Target, an SsgA family sporulation and cell division regulator from Streptomyces nigra: MAEQPFRTQAQGSWPDRQSKLALRIQQVVGRSCLIPISVEFLFDPAAPITVSVTFRPNLAPPSTWHIARELLYRGLFESSGTGDVRVWPSSTSASGVVHLLLNRDEGSALFQMGGGSLRRWLEDTYEWVGSDEELATVDWDAVVEQLLNGA

Starting minibinder: MTEQVLKAVKRIAKEIKDPKYKKIMERLSKGPEKVEEQEENEFNEEIFNKAFKEVLISLIELAAAMGNPKLVNLFIQLRVKQFGTINIPIN

Backbone model:
């Protein structure tokens, strides 16, 4: 159960609280063809190294990708990523258009989005769990206990 | 991070005996030894990375078999942190 059952605020005191950002972005399908698509970014402070990115196209099933938070954040300022996921800005400023390229076996998908809301949202997640703290939130005794209880 | 992962693997390898996970646990129980192999100038980053990646993959498989998506996500994140694209520049 990844989302809040009561649609309460994205941040709070609950141990399993998550932060969500919903955007309307554009898929680039041809030289002059942009198709609007919904995307949802999900940050879980218990899993702070990655952001879950769910694409919801109109005529296809949704698709979820786990993308490194640092890859997304760097991509607001400079070209970031290799292979499966690449992010880069249209300018050196973080407030402009940002490109996201996903590579799949069937082909690639290219998106463009406004970077401002994503930047502010990511900066909020870094205030919640800083880059130096990404592994500090791991309770290894609890991890072992969960693995033992699942067996 | 490596030491904590291996320590966790050693702890569960002693305790998980359910036949449902037998094959995964056989791979996991060998993981620490492969990662910690001889230290006398035999450290090889490629061998270390391959062995540790296998440990993380096996942990992902174990968490998935248990139906624990939070642990699956944690172990995927550790794999991304250690071997992810954020440490590899694009051209």
């Amino acid at each position: 159960m990844a989302e809040q059952p009561f649609r309460t605020q994205a941040q709070g005191s609950w141990p399993d609280r998550q932060s969500k950002l919903a955007l309307r972005i554009q898929q680039v399908v041809g030289r002059s063809c942009l198709i609007p698509i919904s995307v949802e970014f999900l940050f879980d402070p218990a899993a702070p190294i990655t952001v879950s990115v769910t694409f919801r196209p109109n005529l296809a099933p949704p698709s979820t990708w786990h993308i490194a938070r640092e890859l997304l954040y760097r991509g607001l300022f400079e070209s970031s990523g290799t292979g499966d996921v690449r992010v880069w800005p249209s300018s050196t400023s973080a407030s402009g258009v940002v490109h996201l390229l996903l590579n799949r076996d069937e082909g690639s998908a290219l998106f463009q989005m406004g970077g401002g809301s994503l930047r502010r949202w990511l900066e909020d997640t870094y205030e919640w769990v800083g880059s130096d703290e990404e592994l500090a939130t791991v309770d290894w005794d609890a991890v072992v206990e969960q693995l033992l209880n699942g067996a | 991070m490596t030491e904590q992962v291996l320590k966790a693997v050693k702890r569960i390898a002693k305790e998980i005996k359910d036949p449902k996970y037998k094959k995964i646990m056989e791979r996991l129980s060998k993981g620490p030894e492969k990662v910690e192999e001889q230290e006398e100038n035999e450290f090889n980053e490629e061998i270390f990375n391959k062995a540790f990646k296998e440990v993380l993959i096996s942990l992902i498989e174990l968490a998935a078999a248990m139906g624990n998506p939070k642990l699956v996500n944690l172990f995927i994140q550790l794999r991304v942190k250690q071997f992810g694209t954020i440490n590899i520049p694009i051209n």

The site centres on a helix near the target's C-terminus, where Trp140, Val143, Val144, Leu147 and Leu148 form a hydrophobic surface. Nearby lie a loop carrying Ala47 and Ile49 and a strand running from Ser63 to Ala68. The starting binder approaches mainly through its helices 1 and 4.

All structures and binding effects here are computed, and none should be taken as an experimental finding. Each trial is compared with the reference, the best design so far, initially the starting one. Mutated residues belong to the binder, and their contact partners to the target.

## Trial 1: positions 15 and 71

How do Glu15 to Phe and Leu71 to Met alter the way the binder recognises the target?

Predicted recognition worsens sharply. In the reference, Glu15 in helix 1 rests against Leu148, and Leu71 in helix 4 fits against Val143, Gln146 and Leu147. The variant cannot be placed reliably. Both replacements are hydrophobic, so the difficulty may be shape: a bulky ring, or a flexible chain replacing a branched one.

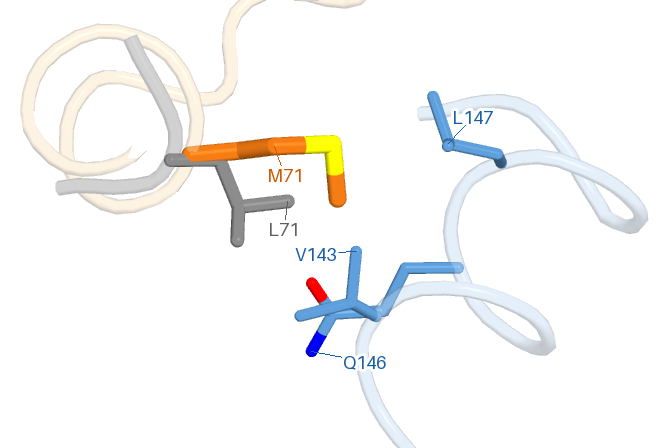
Leu71 to Met beside Val143, Gln146 and Leu147, with the old side chain gray, the new one orange and target residues blue. In every panel, a dashed line is a polar contact in that particular model; the discussion ignores those that don't recur across predictions.

## Trial 2: positions 18 and 77

What happens to binding when the binder carries Asp18 to Leu and Gln77 to Ile?

Modelled binding deteriorates greatly. Asp18, in a loop, only grazes Ala151, while Gln77 in helix 4 lies against Ala47 and Ile49. No dependable arrangement emerges for the variant. Both mutations remove polar groups, which may matter at the target's loop or within the binder itself.

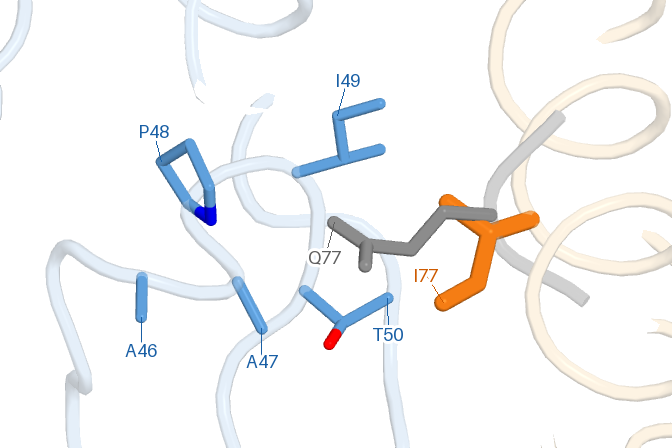
Gln77 to Ile beside the target's Ala47, Ile49 and Thr50.

## Trial 3: positions 4 and 21

How do Gln4 to Ile and Tyr21 to Met change binding?

They erode predicted binding. Gln4 in helix 1 lies against Trp140 and hydrogen-bonds to it. Tyr21 in helix 2 bonds to the Gly150 backbone and touches Ala151. Neither replacement offers an equivalent polar group, a plausible explanation, although the variant's placement is uncertain.

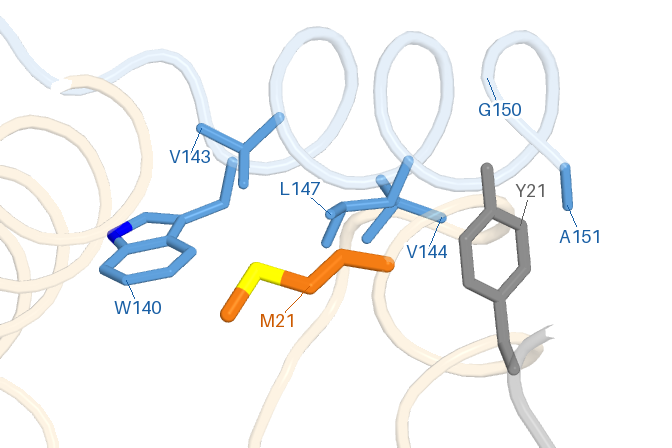
Tyr21 to Met, overlaid on the reference pose, near Leu147, Gly150 and Ala151.

## Trial 4: positions 12 and 75

If Ile12 to Gln and Phe75 to Gln were made, would the binder be stronger or weaker?

Much weaker, by prediction. Ile12 in helix 1 covers Leu147 and Leu148, and Phe75 in helix 4 covers Val143 and Leu147. The variant finds no convincing fit, probably because burying polar amides against these hydrocarbon side chains costs hydrogen bonds to water without replacing them.

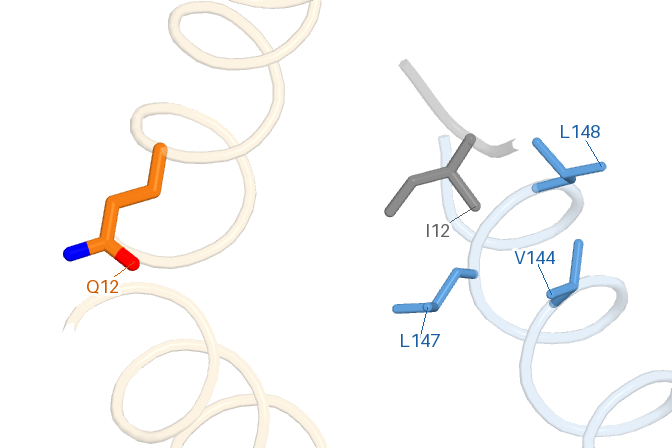
Ile12 to Gln, overlaid on the reference pose, facing Val144, Leu147 and Leu148.

## Trial 5: positions 4 and 12

How do Gln4 to Gly and Ile12 to Met affect recognition?

Computed recognition worsens, and the variant's position is unresolved. Glycine removes the side chain that meets Trp140 and tends to loosen helices. Methionine stays hydrophobic but may match Leu147 and Leu148 less well than isoleucine. Either change to helix 1 could be responsible.

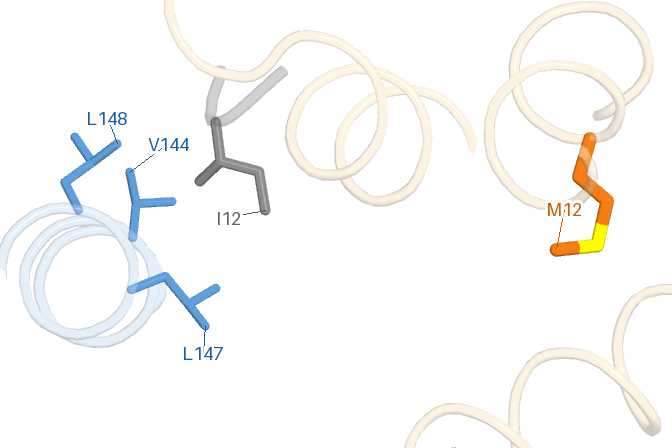
Ile12 to Met, overlaid on the reference pose, with Val144, Leu147 and Leu148.

## Trial 6: positions 77 and 78

What becomes of binding with Gln77 to Phe and Leu78 to Ile?

Binding probably deteriorates, according to the model, which settles on no clear complex. Phenylalanine puts a nonpolar ring where glutamine met Ala47 and Ile49. Leu78 touches Trp140, and isoleucine, which branches closer to the backbone, may suit that contact or helix 4 less well.

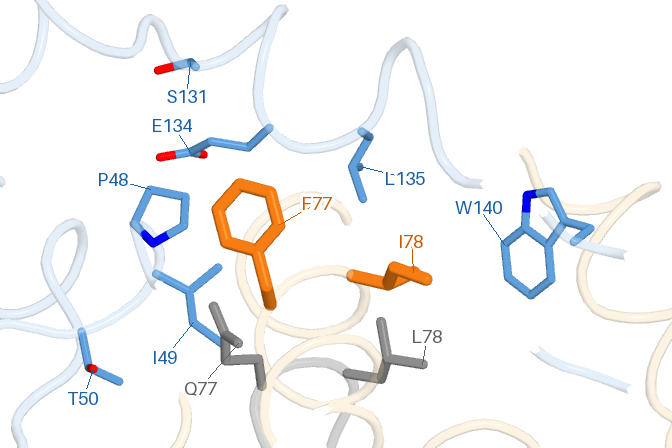
Gln77 to Phe and Leu78 to Ile amid the target's Ile49, Thr50, Leu135 and Trp140.

## Trial 7: positions 62 and 77

What do Leu62 to Ala and Gln77 to Tyr do to binding?

They severely erode predicted binding and leave no trustworthy pose. Leu62 in helix 3 helps enclose Leu147, and alanine is probably too short to do so. Tyrosine, like isoleucine and phenylalanine, may be a poor substitute for slender Gln77, though each comes with another mutation.

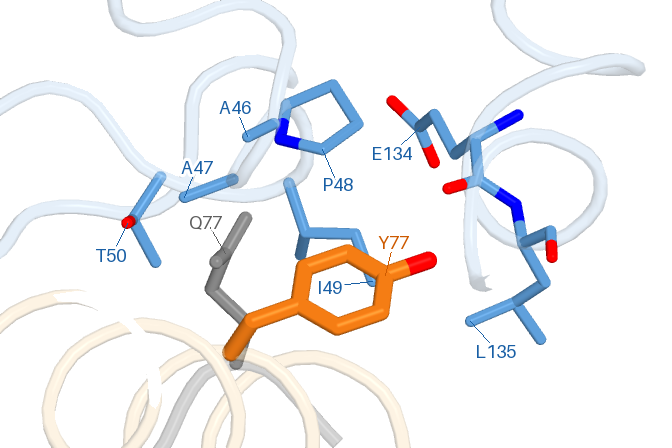
Gln77 to Tyr, overlaid on the reference pose, near Ala47, Ile49 and Glu134.

## Trial 8: positions 4 and 21

Would Gln4 to Asp with Tyr21 to Met make a stronger or weaker binder?

The prediction is weaker. Asp4 touches Leu135 instead of Trp140, and Met21 holds no lasting contact. Helix 1 also loses contacts from Met1, Val5 and Ile12, although the binder's Leu74 and Thr85 reach Val143 and Asp84. Every replacement of Gln4 has accompanied a decline, suggesting that its amide and reach suit Trp140.

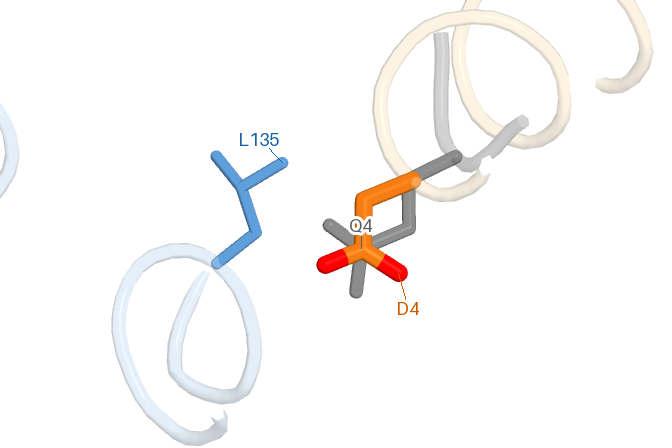
Gln4 to Asp beside Leu135, with the old binder overlaid on the new pose.

## Trial 9: positions 66 and 90

How do Met66 to Gln and Ile90 to Leu alter recognition?

Predicted recognition is essentially unchanged, so the reference stays. At the end of helix 3, Gln66 keeps methionine's contacts with Leu147 and Gly150, drops Ala151, and hydrogen-bonds to the Leu147 backbone. In the tail, Leu90 reaches Thr64 and His66, where isoleucine had no stable partner. These gains may be offset as Tyr21 loses its contacts and Ile12 leaves Leu148.

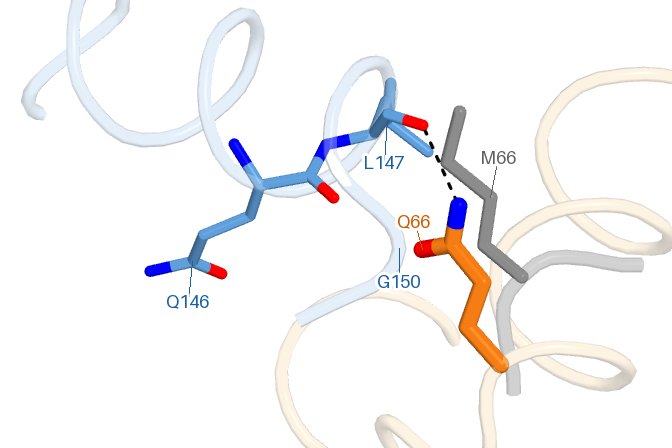
Met66 to Gln near Gln146, Leu147 and Gly150, with the old binder overlaid on the new pose.

## Trial 10: positions 21 and 68

What happens to binding with Tyr21 to Trp and Asn68 to Leu?

Modelled binding stays about level, and neither mutation is kept. Trp21 gives up tyrosine's contacts, and Leu68, in the loop before helix 4, trades a hydrogen bond with Gln146 for packing against Gln146 and Leu147. Elsewhere, the binder's Ala8 and Met66 each lose a contact, and the target's Glu145 attracts Arg11 but sits near the like-charged Glu15. Neither original hydrogen bond appears indispensable.

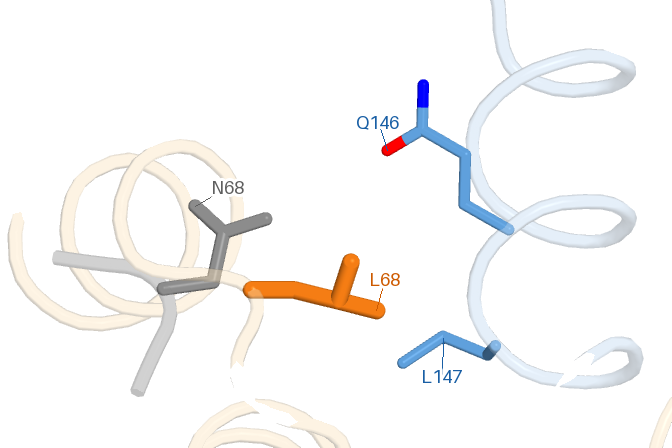
Asn68 to Leu beside Gln146 and Leu147.

## Trial 11: positions 66 and 85

How do Met66 to Gln and Thr85 to Ala change binding?

They boost predicted binding, and this design becomes the reference. Gln66 again bonds to the Leu147 backbone. In the binder's short strand, Thr85 only brushes the target's Leu71, Gly81 and Thr82, whereas Ala85 nestles against its Trp65, Ile67 and Val85. The binder's Asn87 gains a bond to the Thr64 backbone and Leu74 reaches Trp140, while Ile16 leaves Ala151 and Tyr21 disengages.

A small methyl group plausibly lets the two strands draw together. The level result with Gln66 in trial 9 points toward Ala85, though neither is tested alone.

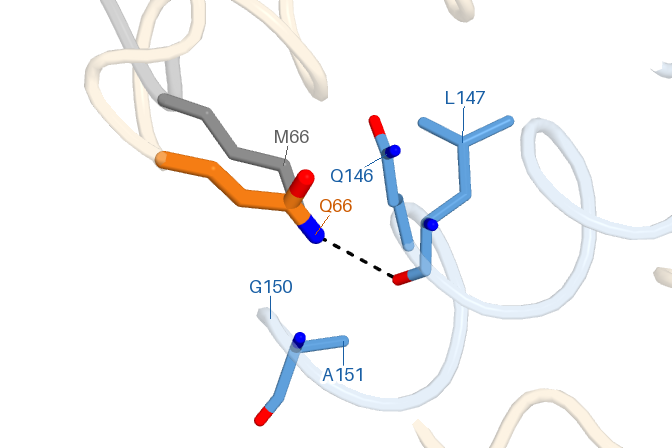
Met66 to Gln near Leu147, Gly150 and Ala151.

## Trial 12: positions 1 and 16

Is the binder stronger or weaker with Met1 to Tyr and Ile16 to Trp?

It is expected to be much weaker. Tyr1 keeps the N-terminal contact with Leu135, but Trp16, just after helix 1, loses isoleucine's hold on Leu148. Leu78 gains contact with Trp140. The large rings may be hard to accommodate, but these modest contact changes do not explain so steep a decline.

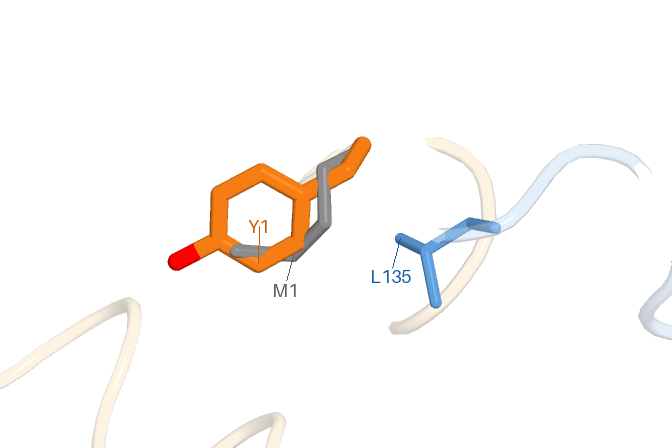
Met1 to Tyr beside Leu135.

## Trial 13: positions 80 and 84

How do Val80 to Leu and Gly84 to Tyr affect recognition?

Computed recognition worsens greatly. Val80 in helix 4 touches Thr50, His66, Ile67 and Ala68, but leucine retains only Thr50 and His66. Gly84, just before the strand, bonds backbone to backbone with Ala68, whereas tyrosine merely skims the target's Leu71. The binder's Ala85 loses Ile67 and Val85, and Ile86 loses its backbone bond with His66. Added bulk seems to prise the strands apart.

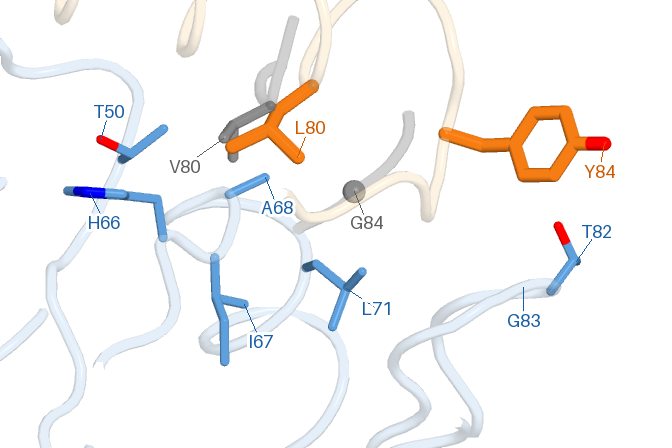
Val80 to Leu and Gly84 to Tyr near the target's Thr50, His66, Ile67, Ala68 and Leu71.

## Trial 14: positions 59 and 68

What becomes of binding with Leu59 to Ile and Asn68 to Ser?

Predicted binding stays roughly level, so the reference stands. Ile59 in helix 3 rests on Leu147, which leucine scarcely reaches, and serine's hydroxyl preserves the hydrogen bond to Gln146. Leu78 gains Trp140 while Ile16 leaves Leu148. Together with trial 10, this suggests that position 68 is tolerant.

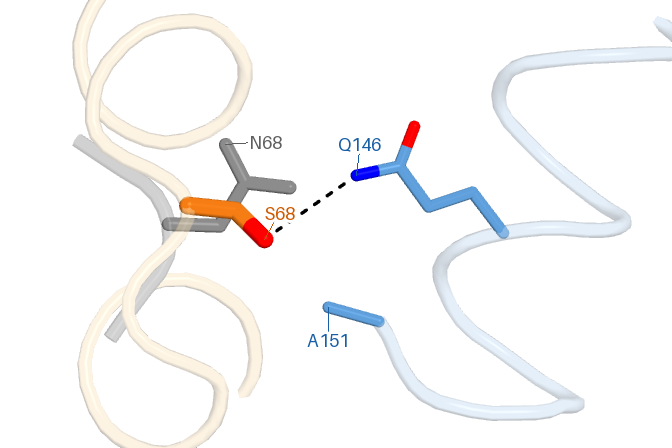
Asn68 to Ser near Gln146 and Ala151.

## Trial 15: positions 85 and 88

What do Ala85 to Phe and Ile88 to Ser do to binding?

They erode modelled binding. Phe85 leaves alanine's niche among the target's Trp65, Ile67 and Val85 and touches Asp84 instead, probably because the ring is too large. Just past the strand, Ser88 loses isoleucine's packing on His66 and its backbone bond with Thr64. Asn87 also loses its bond to Thr64, and Leu74 leaves Trp140.

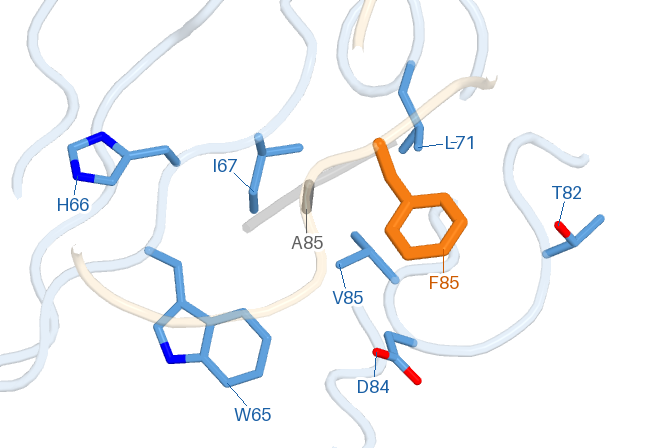
Ala85 to Phe near the target's Trp65, Ile67, Asp84 and Val85.

## Trial 16: positions 35 and 88

Would Val35 to Ala with Ile88 to Val give a stronger or weaker binder?

Stronger, by prediction, and both mutations enter the reference. Val88 keeps the backbone bond with Thr64 and now packs against Thr64 as well as His66. Valine retains the branching that favors extended backbones, and its smaller size may fit better. Loop position 35 makes no sustained contact before or after, though an indirect contribution remains possible.

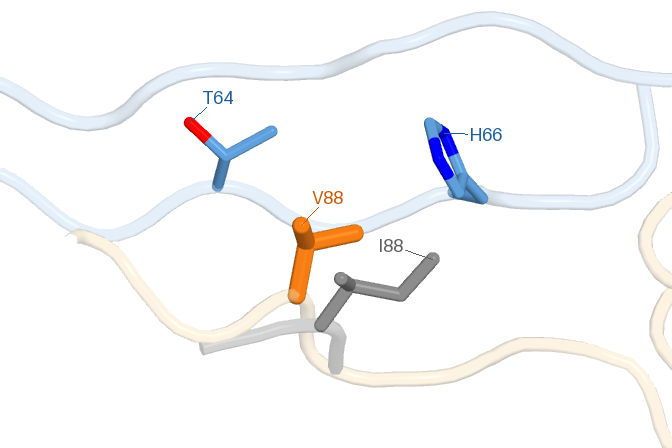
Ile88 to Val against Thr64 and His66.

## Trial 17: positions 74 and 87

How do Leu74 to Ala and Asn87 to Asp alter recognition?

Predicted recognition worsens sharply, with no reliable placement. Leu74 in helix 4 touches Val138, which alanine may not reach. Asn87, in the strand, lies on Trp65 and hydrogen-bonds to Ser63 and the Thr64 backbone. Aspartate has a similar shape but adds a charge and lacks the amide's hydrogen-bond donor, which could disrupt that network.

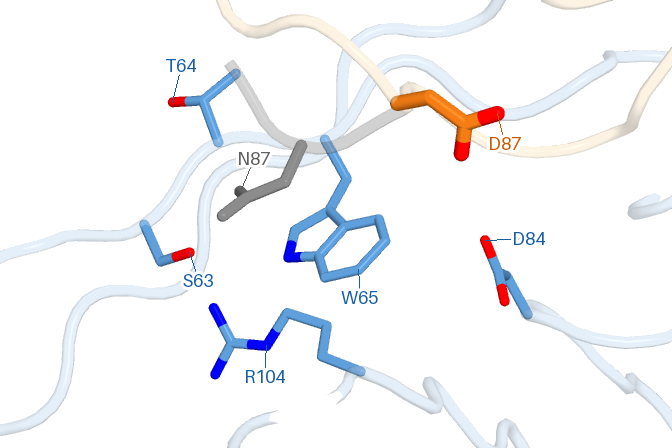
Asn87 to Asp, overlaid on the reference pose, near Ser63, Thr64 and Trp65.

## Trial 18: positions 15 and 88

What happens to binding with Glu15 to Lys and Val88 to Ile?

Modelled binding deteriorates greatly. Lys15 adds Val144 to the existing Leu148 contact, but Gln4 and Val5 lose Trp140, which Ala8 now touches. Ile88 only grazes Thr64, losing the backbone bond and His66. Since isoleucine makes those contacts in the trial 11 design, the charge reversal in helix 1 may share responsibility.

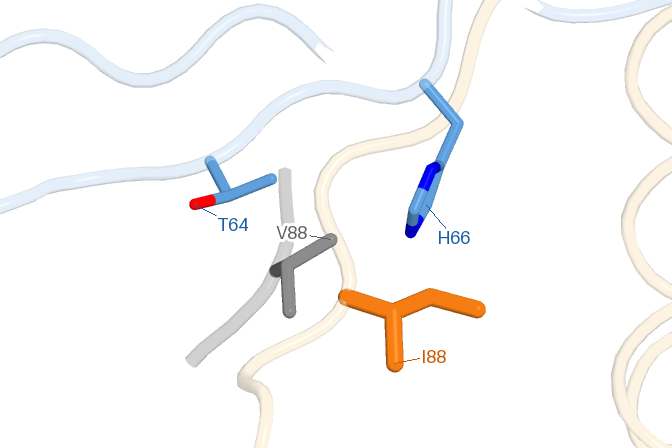
Val88 to Ile beside Thr64 and His66.

## What the target wants

The best design, from trial 16, carries Val35 to Ala, Met66 to Gln, Thr85 to Ala and Ile88 to Val. It is predicted to bind far better than the start, with a confidently modelled interface.

Final sequence: MTEQVLKAVKRIAKEIKDPKYKKIMERLSKGPEKAEEQEENEFNEEIFNKAFKEVLISLIELAAAQGNPKLVNLFIQLRVKQFGAINVPIN

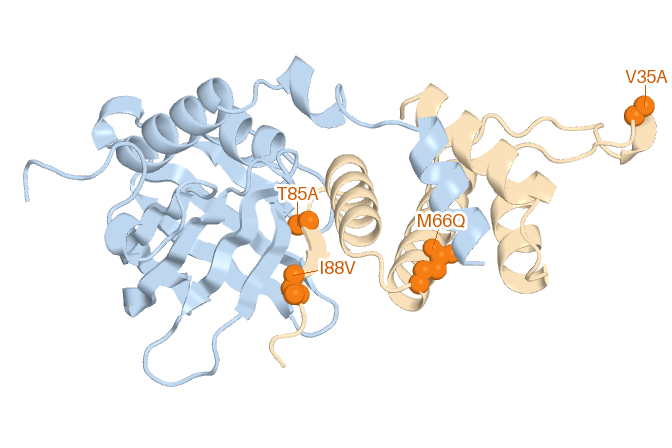
The final complex, with the target pale blue, the binder pale orange and side chains that differ from the start as orange spheres.

Because the mutations come in pairs, preferences at single positions are inferences. On the target's helix, the predictions favor hydrophobic binder residues Ile12, Leu62, Leu71 and Phe75 around Leu147, with Leu74 at Val138 and Leu78 at Leu135. Polar groups suit the margins: Gln4 at Trp140, Arg11 in a salt bridge with Asp141, Gln66 at the Leu147 backbone and Gln77 at the Ile49 backbone. Positions 21 and 68 appear more forgiving.

Along the target's strand, the predictions favor backbone pairing through binder positions 84, 86 and 88, supported by compact Val80, Gly84, Ala85 and Val88 and the neutral amide of Asn87. They disfavor bulk at 80, 84 and 85, a negative charge at 87, replacing Glu15 or the glutamines at 4 and 77, and shrinking the hydrophobic cluster or making it polar.